# Fitting a nanobody to a HicB antitoxin

How can one binder satisfy exposed strand backbone, greasy side chains and scattered charges at once? That is the problem posed by this site on a type II toxin-antitoxin system HicB family antitoxin from Cytophagales. Nothing here is measured in a lab: the structures are predicted, and each outcome is a computed assessment of the interface.

Target sequence: MKQATYRVLLRKEPEGVYTAIVPSIPGCVTWGETIEEAIAMAREAAEGCLEVYAEKGIPIDDDSETFEYSINLPVAPLTDQAA

Starting nanobody: EVQLQASGGGLVQAGGSLRLSCAASGRTFRIYLSAWFRQAPGKEREFVTAINSDTGITSYTDSVKGRFTISRDNAKNTVYLEMNSLKPEDTAVYYCATSHIYMTEFMESPALFQYWGQGTQVTVSS

Predicted structure:
């Protein structure tokens, strides 16, 4: 069995849960109540989604050639009062 | 952890109707996918229908199109299957399944579903 690497992005939501996204697998989104749970759920979701894409013959590249970089930007406060 | 309770099965004559229910409890926040699968004796489990509760997109296997309708009551966390014009070929154990995975395509794949009910028997006599 060949090993593949996929990034998991976590976002803390206002409700106190974490949304988990696997960016290299289209549509692979789930959630968990803690970071640890969200990662476990993302693993399960990724396995299911990859099985689907394999069944459909759709190639999915892993993240072995992906590089991630974060930048910090100053941003203007929102001043719009449209409604 | 999501627990699913399927109900509404029974014995019905060909041409008849049934309504199946699948009630979800437990970790019901953000259940995106719900589906019905069925398994006849000696056959592989097969996809019947699915719905994405966020988008309302549905999918049906060809043999049930026009006869079966999936729907969801989000307030009750319950998924329904209305089955009309039933045929003996529809005889099977019907399983409901749900998932926190967000997908709008390929919803017929059982690999997308994380939680499964115990099933309810539907028997259609000729």

Numbering runs sequentially along each chain and follows no antibody scheme. Mutations are always in the binder, whose binding loops are CDR1, CDR2 and CDR3.

## Around the binding loops

What happens with Y to M at position 32, Y to L at position 102 and E to D at position 108? Y32 in CDR1 has no steady contact. In CDR3, Y102 packs against the target's V29 and pairs with its backbone, while E108 forms a salt bridge with the target's K56.

Predicted binding is improved, and all three mutations are kept. M32 reaches the target's W31, L102 retains the backbone pairing but not the packing, and D108 keeps the salt bridge. The binder's H100 trades a hydrogen bond to W31 for a backbone bond to the target's T30. The fit along the strand may be better, but no single mutation can take the credit.

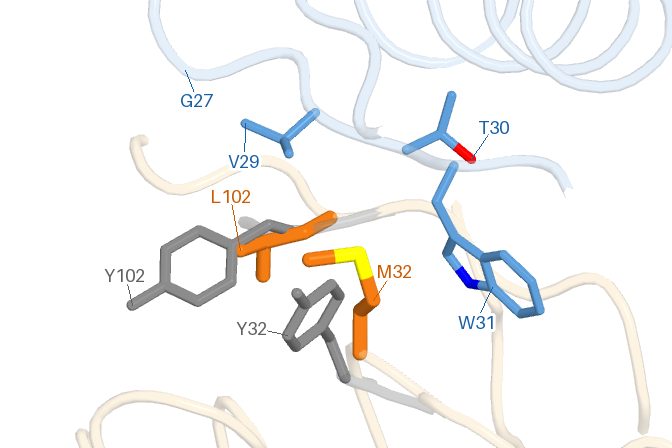
Y to L at position 102 and Y to M at position 32 near the target's V29, T30 and W31, with old side chains gray, new ones orange and target residues blue. Only one of the repeated predictions is pictured each time, with dashes for its possible hydrogen bonds; a bond that most other predictions lack is treated as absent in the text.

Does T to S at position 55, a CDR2 site with no steady target contact, matter?

The variant ranks higher and becomes the best design so far. S55 makes no steady contact either, although the binder's S109 gains a hydrogen bond to the target's E55. Any benefit of dropping the methyl group is presumably indirect.

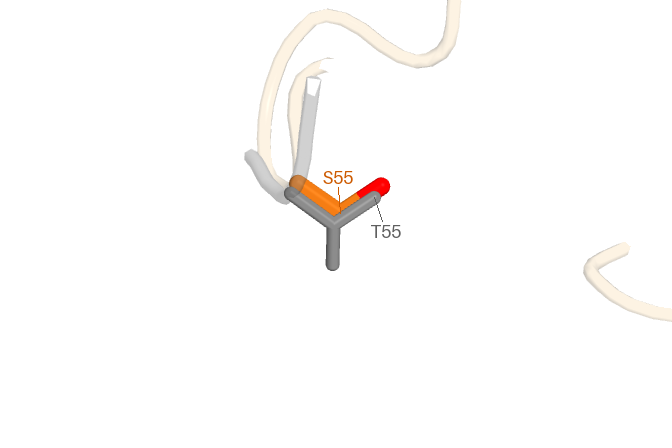
T to S at position 55, with no target residue close enough to draw.

How about I to T at position 57 with M to L at position 103? I57 in CDR2 has no steady contact, while M103 in CDR3 rests against the target's helix at C49, V52 and Y53.

Predicted binding is greatly improved, and both are carried forward. T57 stays off the target, while L103 holds the same helix contacts and adds the target's G27, as does the binder's T104. Branched leucine may fill the space between helix and loop better than flexible methionine, though this variant cannot separate the two mutations.

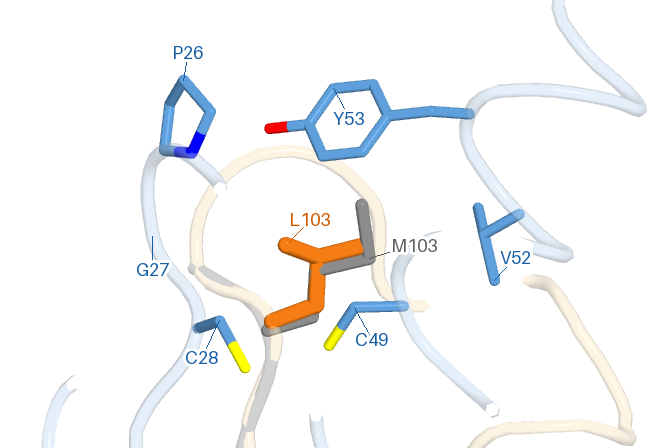
M to L at position 103, among the target's G27, C49, V52 and Y53.

## CDR1 and the target's strands

What does F to I at position 29 do, where the ring lies against the target's E15, V17 and W31?

This variant ranks far lower and is dropped. I29 finds no steady contact, and the neighboring R30 loses its hydrogen bond to the target's T19 while gaining a salt bridge to E37. A broad aromatic face probably holds CDR1 in place here in a way that shorter isoleucine cannot.

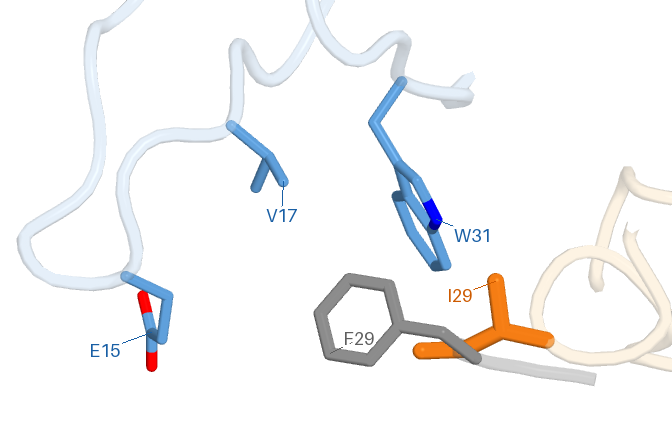
F to I at position 29, beside the target's E15, V17 and W31.

What about going back, with M to Y at position 32? The methionine now lies across the target's V29, T30 and W31.

Predicted binding is essentially unchanged, so M32 stays. Tyrosine covers the same residues, suggesting that either large side chain serves. It also hints that the earlier gain owed little to this position, though the surrounding design has since changed.

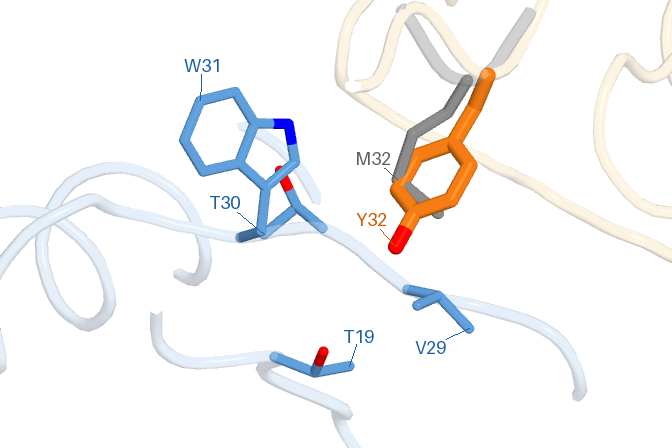
M to Y at position 32, near the target's V29, T30 and W31.

## CDR3 and its neighbors across helix and strand

What follows from S to G at position 109? The serine touches the target's V52 and hydrogen-bonds to its E55.

The variant ranks higher and is the new best design so far. G109 only grazes V52, and the side-chain hydrogen bond is gone, so the contacts do not explain the gain. Glycine may let the loop bend more comfortably.

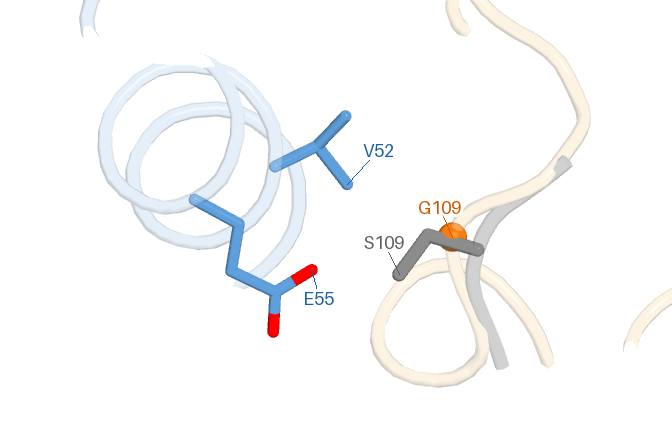
S to G at position 109, next to the target's V52 and E55.

How does the design respond to D to E at position 54, L to M at position 103 and A to P at position 111? D54 in CDR2 has no steady contact, L103 touches the target's G27, C49, V52 and Y53, and A111 sits against its G48 and E51.

Predicted binding is reduced, and none is kept. E54 stays off the target, M103 loses G27, and P111 adds V52 while the binder's F106 loses it. CDR3 may sit less well on the helix, but the cause cannot be assigned to one mutation.

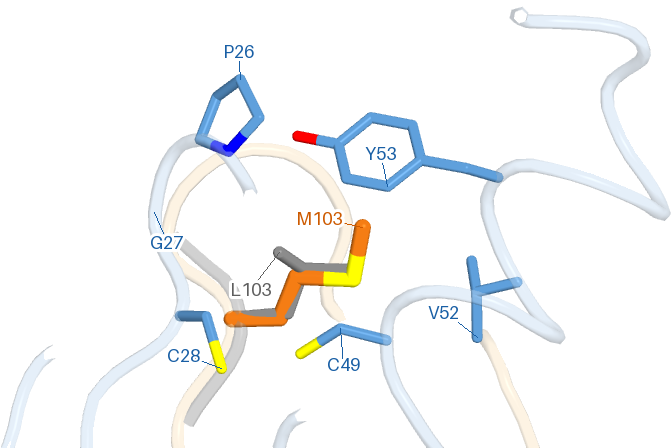
L to M at position 103, with the target's G27, C49, V52 and Y53.

What comes of M to S at position 32 with T to S at position 104? M32 covers the target's V29, T30 and W31, and T104 makes a backbone hydrogen bond with its G27.

The pair ranks much lower and is set aside. S104 preserves the backbone bond, but S32 hardly reaches W31, and the binder's R30, I101 and E105 each lose a contact. Uncovering the strand is a plausible cause, although the loss of threonine's methyl group may also matter.

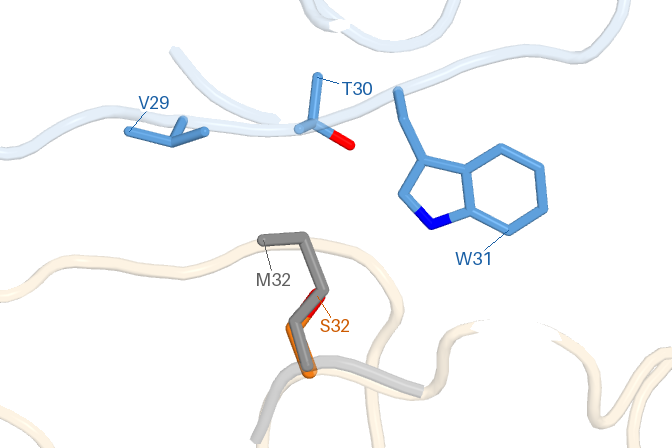
M to S at position 32, beside the target's V29, T30 and W31.

What does A to P at position 111 do alone, where alanine meets the target's G48 and E51?

Predicted binding is reduced, so alanine remains. Proline keeps both contacts and adds the target's V52, showing that touching more need not help. Its rigid ring may strain the loop or crowd a spot where the helix comes close.

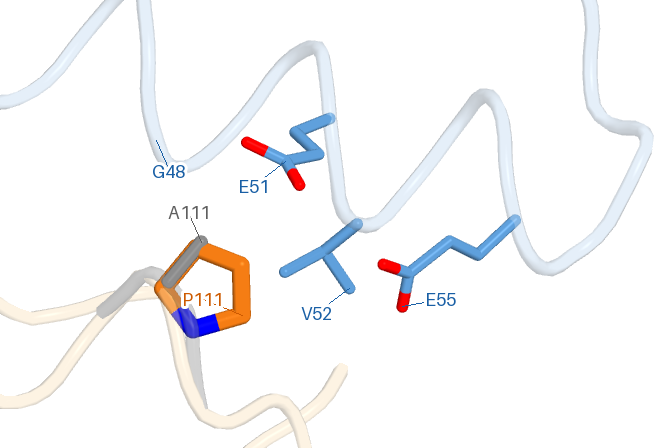
A to P at position 111, facing the target's G48, E51 and V52.

And F to V at position 106, where the ring spans the target's V52, Y53, K56 and I58?

It ranks lower and is not adopted. V106 still touches V52 and K56 but loses Y53 and I58. Valine is probably too small to cover this patch at the end of the helix.

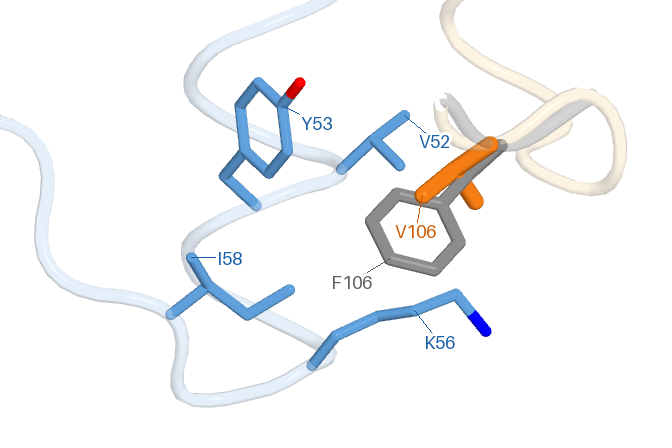
F to V at position 106, near the target's V52, Y53, K56 and I58.

What if L to M at position 103 and A to P at position 111 come together, with no CDR2 mutation? L103 bridges the target's G27 and its helix, and A111 touches G48 and E51.

Predicted binding is sharply reduced, and the best design so far stands. M103 again loses G27, while P111 keeps alanine's partners. The drop exceeds that for proline alone, which suggests leucine is preferred at 103. Its size is uncertain, since the same pair cost less alongside E54, for reasons the contacts do not reveal.

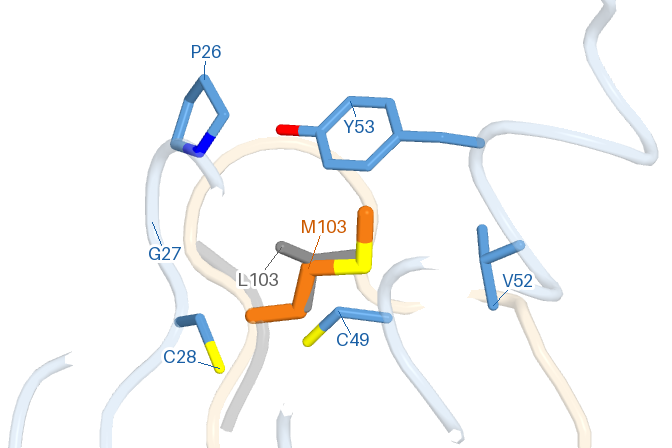
L to M at position 103, shown with the target's G27, C49, V52 and Y53.

How do F to V at position 29 and L to D at position 112 fare? F29 lies on the target's V17 and W31, and L112 in CDR3 on its C49 and V52.

The variant ranks far lower and is discarded. No reliable binding arrangement is predicted, so new contacts cannot be read. Losing the ring could be responsible, as could placing a charge against a nonpolar surface, or both.

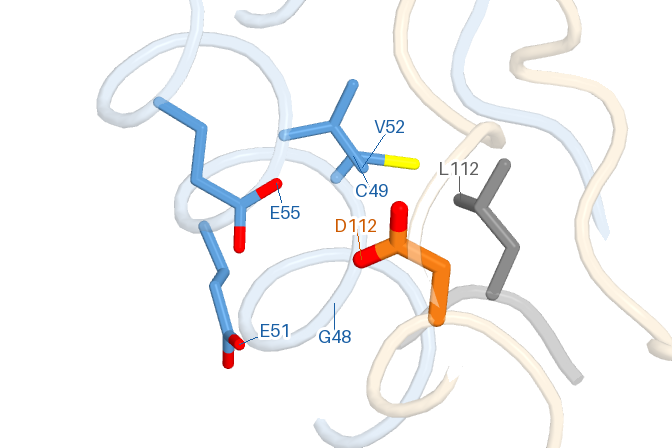
L to D at position 112, laid onto the earlier design's pose near the target's C49 and V52.

What about T to Q at position 104, whose backbone bonds to that of the target's G27?

Predicted binding is greatly reduced, and threonine stays. Here too the complex cannot be placed with confidence. Glutamine could in principle make the same backbone bond, so compact, branched threonine may be shaping the loop or fitting where a longer side chain cannot.

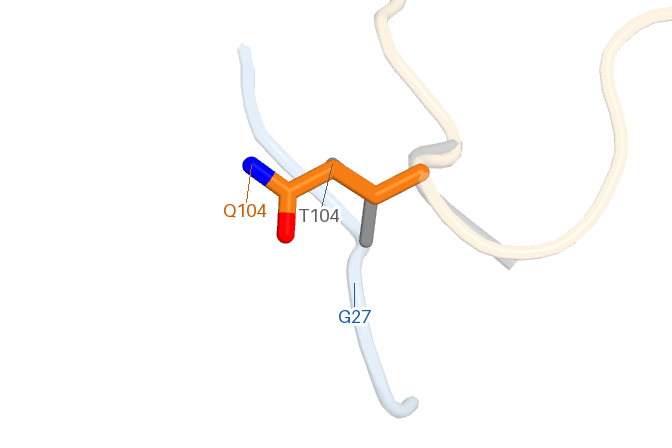
T to Q at position 104, next to the target's G27.

## The acidic patch and the helical face

What is the effect of R to Q at position 27, a CDR1 residue that forms salt bridges with the target's E33 and E37?

This variant ranks much lower and is not kept. Neutral Q27 makes no steady contact. The binder's R30 picks up E37 but loses its hydrogen bonds to the target's T19 and to W31 through its own backbone, and F29 leaves the target's V17. The positive charge likely anchors the whole loop.

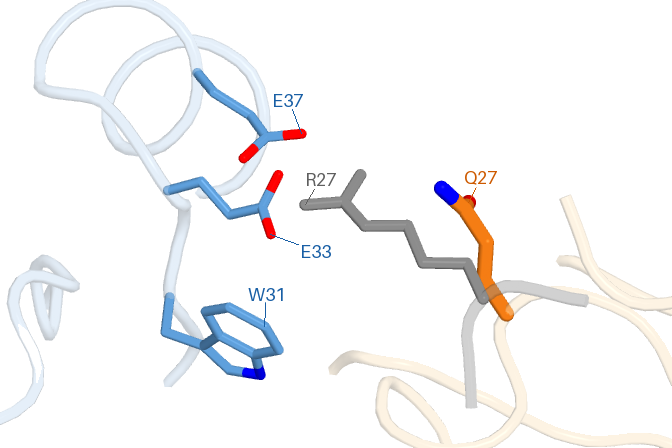
R to Q at position 27, near the target's W31, E33 and E37.

Does I to V at position 101 register? This CDR3 isoleucine packs against the target's M41, E44 and A45.

Predicted binding is reduced, so isoleucine is retained. Of those partners, V101 keeps only A45. The missing carbon apparently supplies the reach needed along the helix.

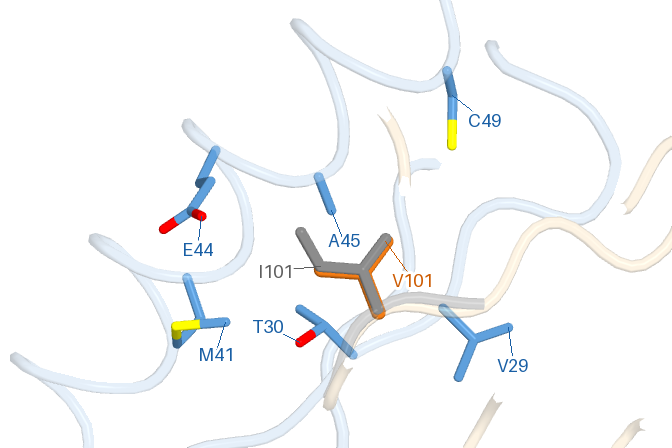
I to V at position 101, beside the target's M41, E44 and A45.

How does F to L at position 106 compare, given the ring's contacts with the target's V52, Y53, K56 and I58?

It ranks far lower and is dropped. Leucine holds the other partners but misses I58, suggesting that nonpolar character alone is not enough here.

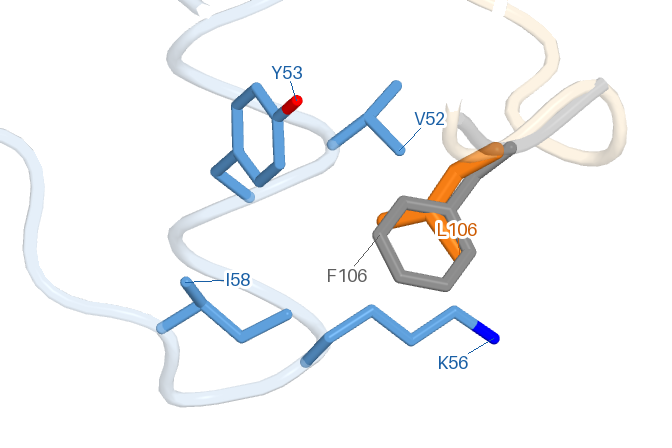
F to L at position 106, among the target's V52, Y53, K56 and I58.

And what of M in that ring's place against the same patch, with F to M at position 106?

Predicted binding is again greatly reduced, and phenylalanine stays. M106 touches the target's V52, Y53 and K56 but not I58. Every replacement tried loses I58, so the ring's breadth probably matters. The contacts do not explain why valine, which touches less, suffers least.

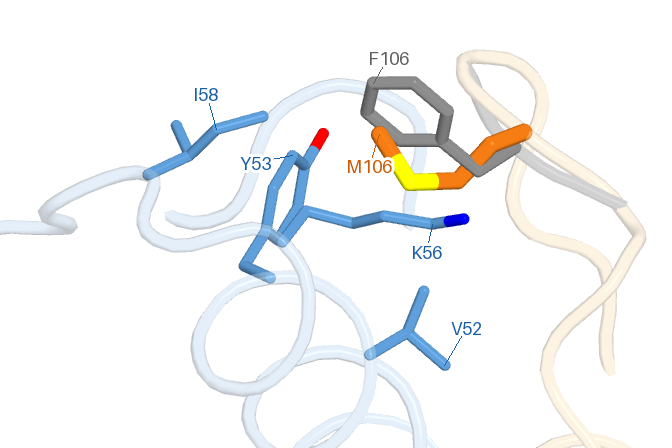
F to M at position 106, with the target's V52, Y53, K56 and I58.

## What this target asks of a binder

The best design overall is the one reached with G109. It also carries M32, S55, T57, L102, L103 and D108, ranks far above the start and has a confidently predicted interface.

Final sequence: EVQLQASGGGLVQAGGSLRLSCAASGRTFRIMLSAWFRQAPGKEREFVTAINSDSGTTSYTDSVKGRFTISRDNAKNTVYLEMNSLKPEDTAVYYCATSHILLTEFMDGPALFQYWGQGTQVTVSS

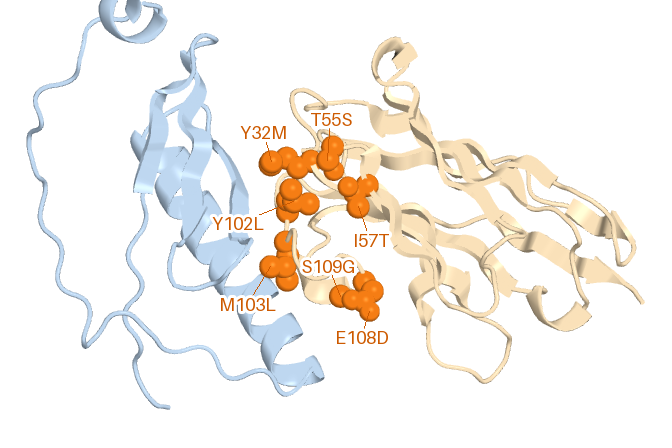
The final complex, with the target pale blue, the binder pale orange and side chains that differ from the start as orange spheres.

In CDR1, the predictions favor a positive R27 facing the target's E33 and E37, an aromatic F29 over its V17 and W31, and a large residue, M or Y, at position 32 across the strand.

In CDR3, backbone hydrogen bonds from positions 100, 102 and 104 run along the target's T30, V29 and G27, with threonine preferred at 104. The helical face favors closely fitted nonpolar side chains: I101 against the target's M41 and A45, L103 between its G27 and the helix, and F106 reaching its I58. Glycine is favored at 109 and alanine at 111. The binder's L112 covers the target's C49 and V52, and its D108 pairs with K56, though neither is tested alone.

The predictions argue against replacing the rings at 29 or 106 with aliphatic side chains, neutralizing 27, shortening 101, or placing glutamine at 104 or proline at 111. With less certainty, because they come with other mutations, they also disfavor serine at 32, methionine at 103 and a negative charge at 112.